The target is a GNAT family N-acetyltransferase from Cohaesibacter.

Target sequence: MLKQVSPGGSMIIAVTNRLVLRRFERSDASFLLGLLNEPSYHANIGDRGIRSVAEAEDYLLTVLQRSYLENGFGLYLVETHDGVPIGMSGLVNREGLEGIDLGYALLPSFWGKGYAREACLAVMQHARQACDLSELFAIVSRHNAASAKLLLRLDFALIGDFLHVDSGERLDLYRCNLFQTDE

Starting minibinder sequence: SKNMTPKERKEHKQEIKDIIEEIVRRINERIYILENAHKFTDEEVRILLNYLGIRLKKAIDALIEALKQ

Co-folded model of the target and the binder:
């Protein structure tokens, strides 16, 4: 069950059976630092060279929160109902892509439990209902079979490749139609 | 154990102010849910009050810790 909530300080994007998704806040910088420095994050997504809480806070404010201001969406903190942070998921307006892509990253201890699918479904509903998006893309490293499998279960289809500007790596490009209401 | 410099005192005061502002936000969130309960299911109200209550407790614990310094 998904619900967007706008209480007086927090911007809660969705409440699911097990999760709460909300905008990042300054106090989340220590968690973000840990997530961005997971070996799996570096291998699957990249390494921005962020190594201190102060650097993570700067990235949070100038990149993540800036996206909320400029786009009305961004990457969101994913937590359990008991406030345990497990990762992030959301929408990225990426240079070099004509469209908005779905992103996610969870701490490895939370893999294989259906959390990634649950979070991504909530983000897809948010994209359709609150952001008025009709389609989403996703970019996946060719070695990341788990993400490719998840995207297929979310009704994304492989449509080509994408040349990542920073790394020069060719990634697999997926697309999903958000208006498929049984079509 | 050194005395706090003027710069360290200013940073500490700002840290405390930031935590107090967070506590106020956590309180306002809970008030919003209670005043607007008709906009949510009973289950959502229970989940959000618990979740936001844990966030409030964490902010209060952070204030207590900062005041020990």
């Amino acid at each position: 069950m998904l619900k967007q909530v706008s209480p007086g300080g927090s911007m809660i994007i969705a409440v699911t059976n097990r999760l709460v998704l909300r905008r990042f806040e300054r106090s989340d910088a220590s968690f973000l630092l840990g997530l961005l420095n997971e070996p799996s994050y570096h291998a699957n997504i990249g390494d921005r060279g962020i190594r201190s809480v102060a650097e993570a806070e700067d990235y949070l404010l100038t990149v993540l929160q800036r996206s909320y201001l400029e786009n009305g969406f961004g990457l969101y903190l994913v937590e359990t109902h008991d406030g345990v942070p497990i990762g992030m998921s959301g929408l990225v307006n990426r240079e070099g892509l004509e469209g908005i892509d779905l992103g996610y990253a969870l701490l490895p201890s939370f893999w294989g439990k259906g959390y990634a699918r649950e979070a991504c479904l909530a983000v897809m509903q948010h994209a359709r209902q609150a952001c008025d998006l009709s389609e989403l893309f996703a970019i996946v490293s060719r070695h990341n079979a788990a993400s490719a499998k998840l995207l297929l279960r979310l009704d994304f289809a492989l449509i080509g490749d994408f040349l990542h500007v920073d790394s020069g790596e060719r990634l697999d490009l997926y697309r999903c139609n958000l208006f498929q209401t049984d079509e | 154990s050194k005395n706090m410099t003027p710069k360290e005192r200013k940073e500490h005061k700002q840290e405390i102010k930031d935590i107090i502002e967070e506590i106020v936000r956590r309180i306002n969130e809970r008030i919003y849910i209670l005043e607007n309960a008709h906009k949510f299911t009973d289950e959502e109200v229970r989940i959000l009050l618990n979740y936001l209550g844990i966030r409030l407790k964490k902010a209060i614990d952070a204030l207590i810790e900062a005041l020990k310094q």

All structures and effects described here are computed, by comparing modelled interfaces, rather than measured.

The first mutant, carrying the binder edits K13R, E44Q and Y51H, is expected to weaken the complex relative to the starting design, which serves as the baseline. Y51, in the binder's second helix, lies against target V20, E79, H81 and G83 and hydrogen bonds to target R22 and E79. The shorter histidine keeps the E79 bond but loses R22 and G83. Q44 gives up a salt bridge to target K3, position 13 has no steady contact either way, and the binder shifts.

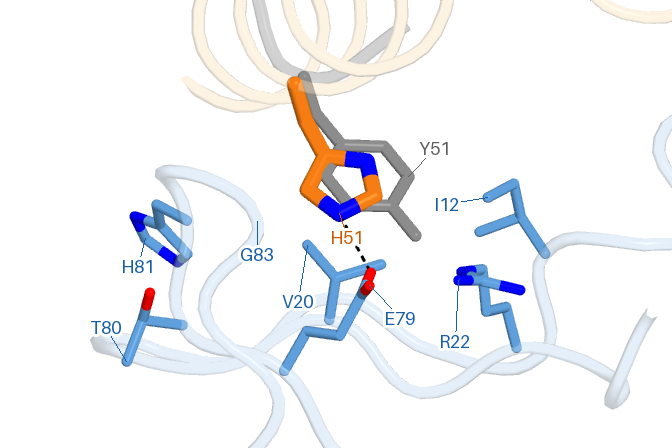
Y51H beside target V20, R22, E79 and H81, with the old side chain gray, the new one orange and target residues blue. In every panel, a dashed line is a polar contact in that particular model; the text goes by what most predictions agree on, which may be fewer bonds.

With D18N, Y51H and E65A, predicted binding roughly matches the baseline. H51 makes the same reduced contacts, so histidine here need not bring a net loss. In the first helix, N18 now rests against target R26, and binder E22 and R25 engage target S27 and E25 respectively, as they also do in the first mutant. Position 65 stays clear of the target.

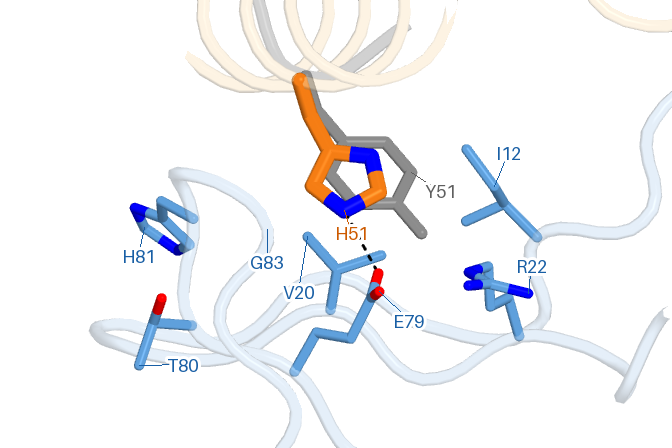
Y51H among target V20, R22, E79 and H81.

For E44L, Y51F and L52N, the prediction is much weaker binding. The binder settles elsewhere, with F51 against target L152 and R153. Phenylalanine lacks the hydroxyl that suits the polar target pair R22 and E79, which may help explain the move. However, L44 also forfeits the salt bridge to target K3, and N52 makes a hydrophobic position polar.

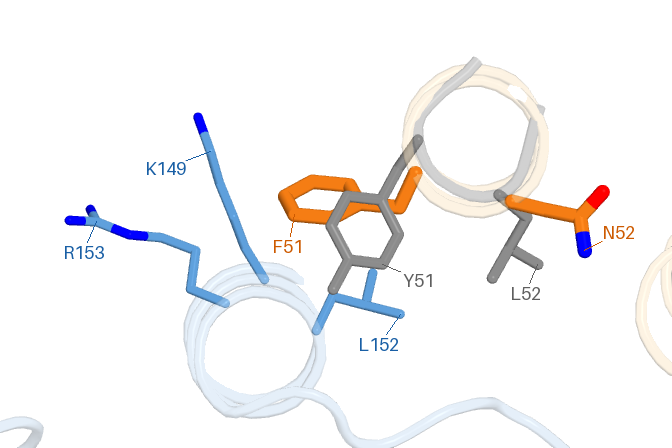
Y51F and L52N near target K149, L152 and R153, with the old binder laid onto the new pose.

After E43R, E44Y and K58T, the modelled complex holds about as well as before. Y44 trades the salt bridge to target K3 for packing on target V15, while R43 only grazes target N17. T58 loses the lysine's hydrogen bond to the backbone of target G83. The binder shifts and R25 pairs with target E25, so gains may be offsetting losses.

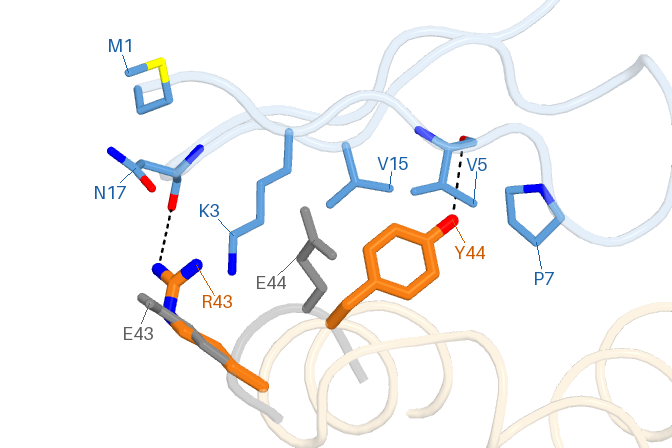
E44Y and E43R near target K3, V15 and N17.

Placing E29L, I33A and E44D in the binder sharply weakens predicted binding. No reliable pose emerges, so only the old contacts can be read. Leucine cannot make E29's hydrogen bonds to the side chain and backbone of target S10. Alanine offers less surface than I33 for packing on target V5, and aspartate shortens the reach toward target K3.

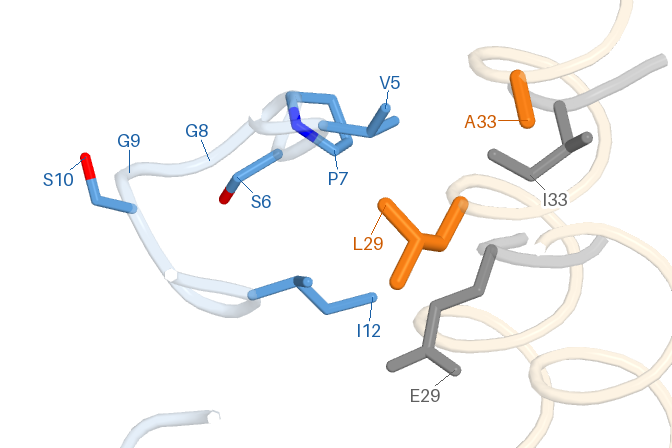
E29L and I33A near target V5 and S10.

With Y32K, I47L and Y51V, computed engagement of the target falls far below the baseline, and the binder's placement is uncertain. In the baseline, Y32 lies on target S6 and I47 on target V15 and H81. Valine at 51 has neither a ring nor a polar group, making it a plausible cause, although its neighbor I47 changes shape at the same time.

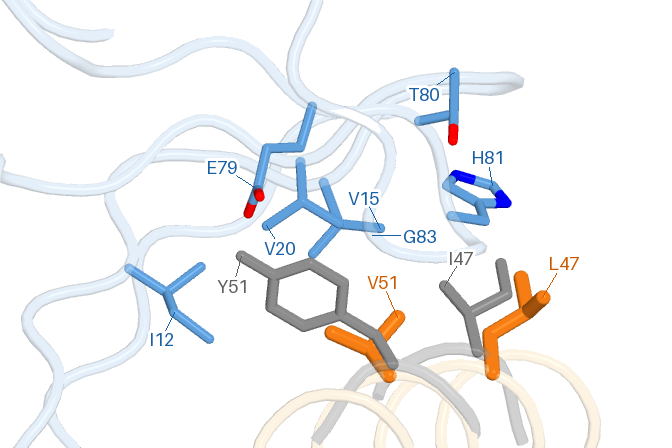
Y51V and I47L by target V15, V20, E79 and H81, with the mutant laid onto the baseline's pose.

The edits Y32V, E44D and R55M are expected to weaken the complex greatly, and yield no trustworthy pose. In the baseline, R55 hydrogen bonds to target S10, forms a salt bridge with target E25 and lies along target R22 despite their shared charge. Methionine could mimic that packing but not the polar bonds. Its effect cannot be separated from the shortening at 32 and 44.

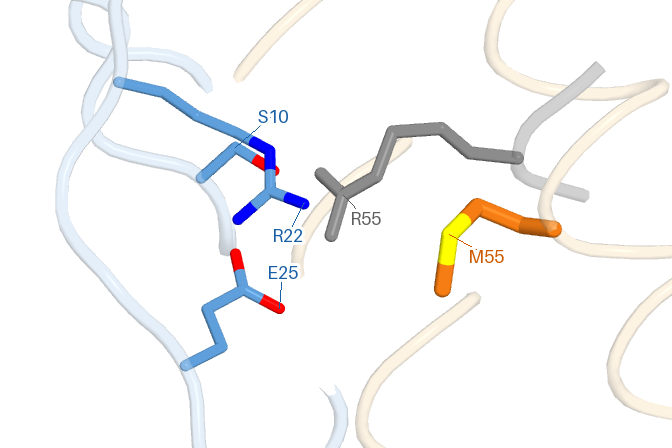
R55M near target S10, R22 and E25, with the mutant laid onto the baseline's pose.

The mutant E29R, Y32H and N50M is predicted to fall far short of the baseline, with its position on the target unresolved. Arginine at 29 might seem suited to nearby target E25, but it removes the carboxylate that accepts hydrogen bonds from target S10. M50 likewise lacks the amide that bonds to target D82 and the backbone of target H81, while H32 offers target S6 a smaller ring.

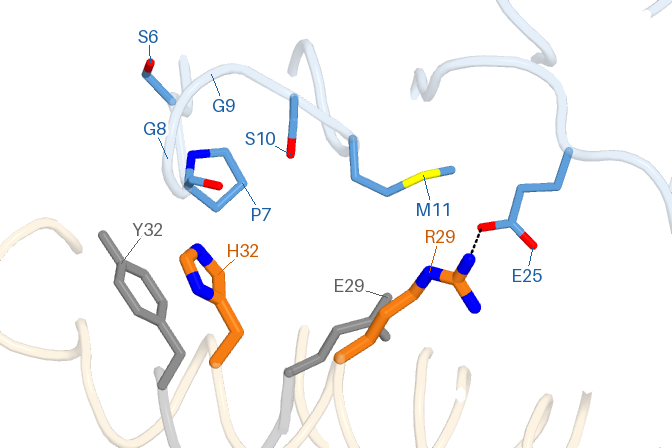
E29R and Y32H beside target S6, S10 and E25.

For D18N, E44Q and K58R, the prediction is stronger binding, and all three edits pass into a new baseline. K58 bonds to the backbone of target G83, whereas R58 bonds to the backbones of both D82 and G83 and packs against G83. Arginine's broad guanidinium group is well suited to bridging neighboring carbonyls in a loop. N18 and Q44 lightly brush target R26 and V15 respectively. As the binder shifts, its E22 bonds to target S27 and its R25 to target E25, while E29 releases target S10. R58 is an appealing explanation, but it is not tested alone.

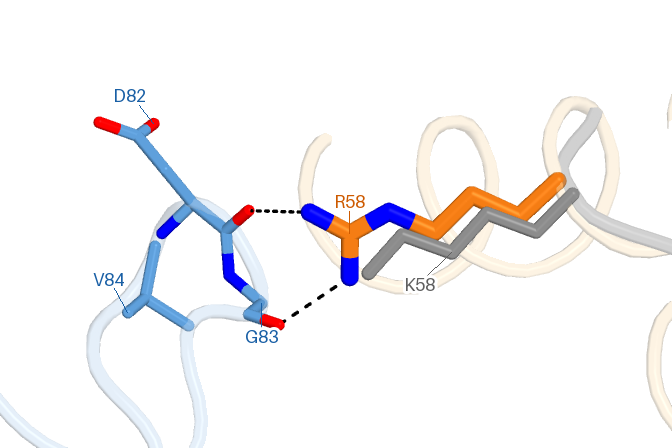
K58R beside target D82, G83 and V84.

Following R25K, Y32R and L48I, the modelled complex weakens. K25 preserves the salt bridge to target E25, I48 still packs on target I12 and V15, and R32 makes only glancing contact with target S6 and G9. Binder E22 loses its bond to target S27, but Q44 gains one to the backbone of target V15. The contacts do not clearly explain the decline.

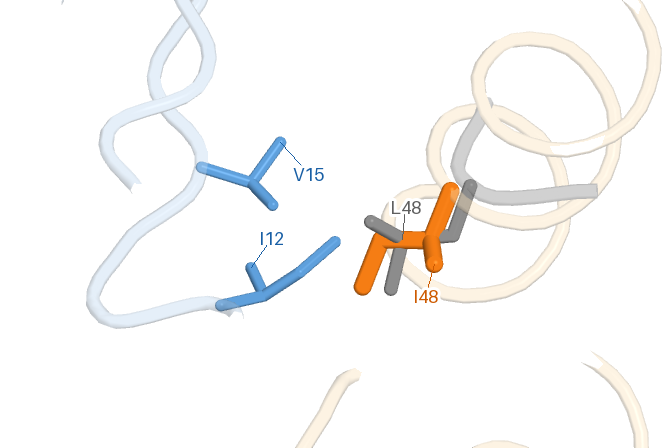
L48I against target I12 and V15.

Introducing Q44M, I47N and Y51V greatly weakens predicted binding. V51 meets only target D82, abandoning the tyrosine's site and its bonds to target R22 and E79. N47 retains little of the isoleucine's packing on target H81. M44 finds target N17 and H81, but the binder slides and L48 leaves target I12 and V15. Losing bulk at both 47 and 51 probably unseats the second helix.

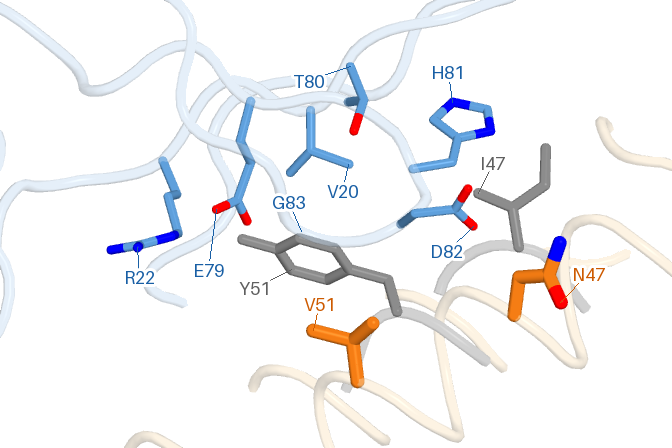
Y51V and I47N near target V20, R22, E79, H81 and D82.

With E29K, Y51F and R58Y, computed engagement is far below the baseline, and no dependable pose is found. F51 keeps the ring but cannot bond to target R22 or E79, and Y58 lacks the guanidinium that spans target D82 and G83. K29 removes a like-charge pairing with target E25, yet any benefit is not enough.

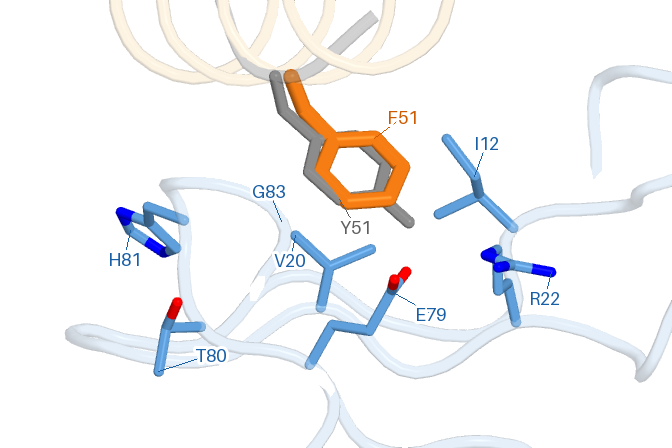
Y51F amid target V20, R22, E79 and G83.

The pair R55Q and R58Y is expected to loosen the complex considerably. Q55 only skims target R22, E79 and G83, and the salt bridge to target E25 is gone. Y58 makes no lasting contact, leaving the backbone of target D82 and G83 without its partner. With Y51 intact, the result suggests that at least one of these arginines matters.

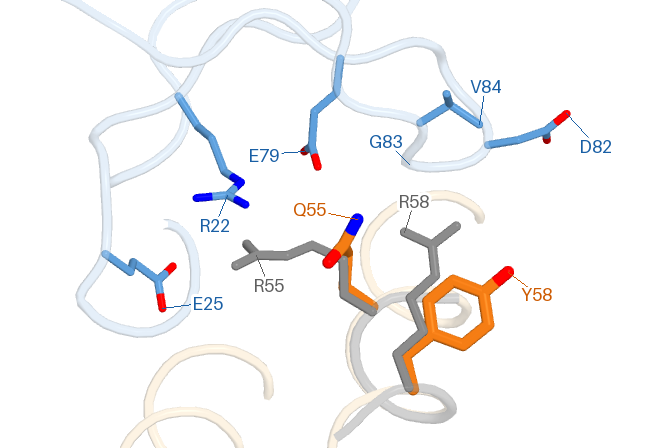
R55Q and R58Y near target R22, E25, D82 and G83.

The mutant N18Y and R26M is predicted to outperform the baseline and replaces it, carrying both edits forward. Where N18 only brushes target R26, Y18 packs against it, as aromatic rings often do with arginine. Binder M26 gives up its predecessor's salt bridge to target E25 and has no steady contact. Binder R55 also loses its bridge to that glutamate, but binder E29 is no longer crowded against it and bonds to target S10 and the backbone of M11. The gain could come from the ring, this rearrangement or both.

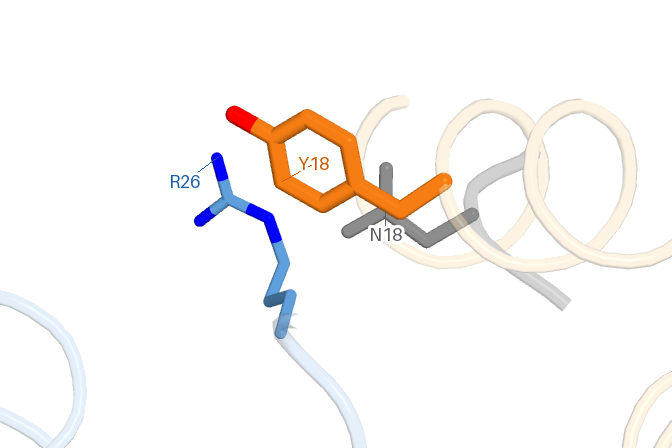
N18Y beside target R26.

For Y18L, E22Q and I47H, the prediction is much weaker binding. L18 still packs on target R26 and H47 on target H81. Q22 keeps the bond to target S27, while shedding both packing and charge repulsion with target E25. Binder R55 even regains its salt bridge. These modest changes do not account for so large a drop.

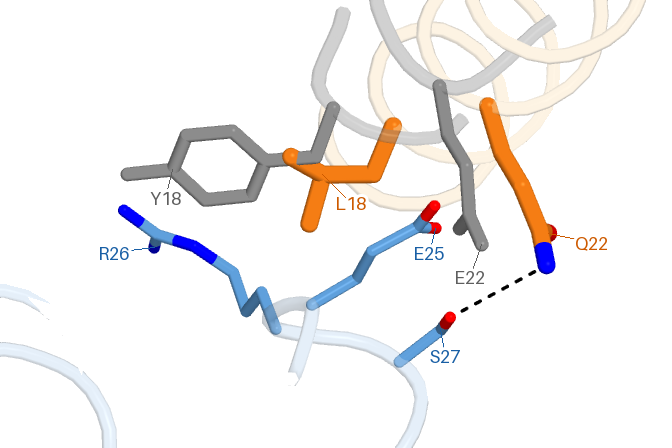
E22Q and Y18L near target E25, R26 and S27.

After E22W and L48A, the modelled complex is far weaker. W22 rests on target S27 without the glutamate's hydrogen bond. A48 scarcely reaches target I12 and V15, the hydrophobic patch that leucine covers. The binder shifts, bringing L52 and I47 onto that patch, but this apparently does not compensate.

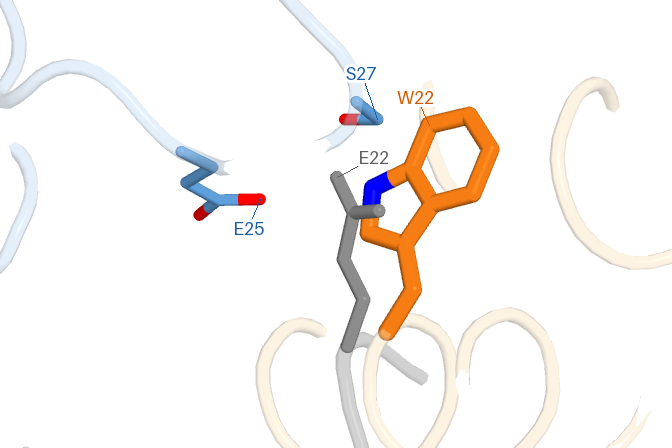
E22W beside target E25 and S27.

Putting Y18E, Q44K and L52Y into the binder markedly weakens predicted binding. E18 makes no steady contact with target R26 despite their opposite charges, suggesting that packing matters more here than charge. K44 still lies on target V15. The bulkier Y52 presses on target I12 and may displace binder E29, which loses that contact and its bonds to target S10 and M11.

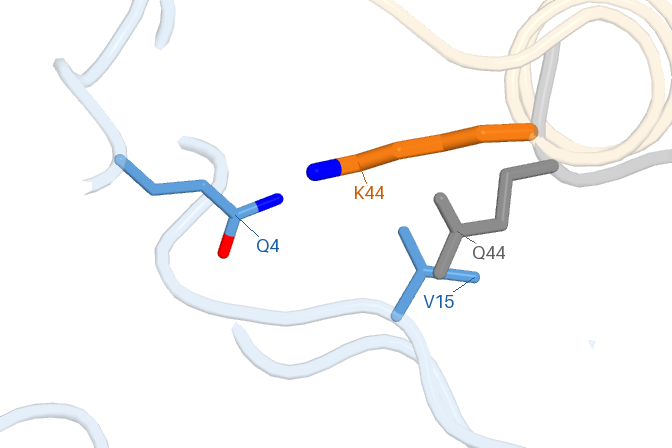
Q44K near target Q4 and V15.

With E29D and Y51H, computed engagement is comparable to the baseline, which is retained. D29 preserves the hydrogen bonds to target S10 and the backbone of M11. H51 packs on target V20 and H81 and bonds to E79, though not to R22. Each edit keeps the essential chemistry, a carboxylate and a polar ring, which plausibly explains the tolerance.

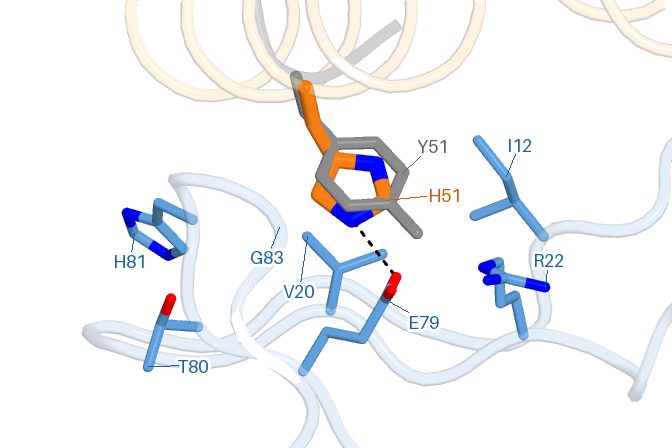
Y51H near target V20, R22, E79 and H81.

The best design overall differs from the start by D18Y, R26M, E44Q and K58R. It is predicted to bind far better, with a confidently modelled interface.

Final sequence: SKNMTPKERKEHKQEIKYIIEEIVRMINERIYILENAHKFTDEQVRILLNYLGIRLKRAIDALIEALKQ

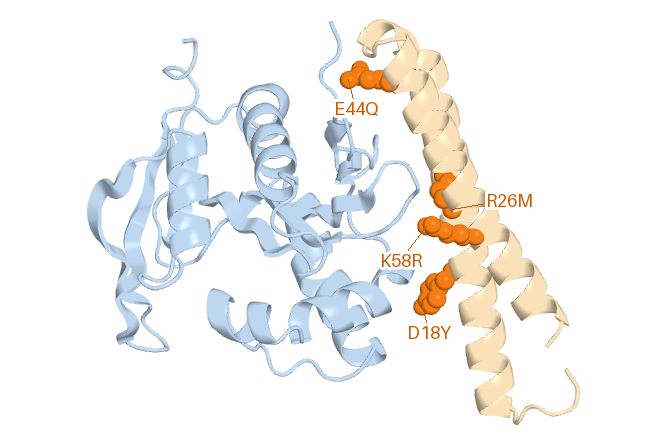
The whole final complex, with the target pale blue, the binder pale orange and side chains that differ from the start as orange spheres.

On the binder's second helix, the predictions favor a hydrogen-bonding ring at 51, tyrosine or sometimes histidine, against target V20 and E79. Around it they favor hydrophobic packing: I47 on target H81, L48 on target I12 and V15, and I54 on target D82. They also favor arginine at 55, along target R22, and at 58, by the backbone of target G83. Position 44 can do without its salt bridge, with glutamine packing on target V15 instead.

On the first helix, they favor tyrosine at 18 against target R26, glutamate at 22 for target S27, arginine at 25 for target E25, and a carboxylate at 29 for target S10 and M11. Edits to avoid include phenylalanine or valine at 51, leucine or a positive charge at 29, replacement of I47, L48 or R55, and tyrosine at 58. Each appears only alongside other edits, so these cautions are inferences. Salt bridges are a poor guide by themselves, since the design with the best predicted binding gives up several.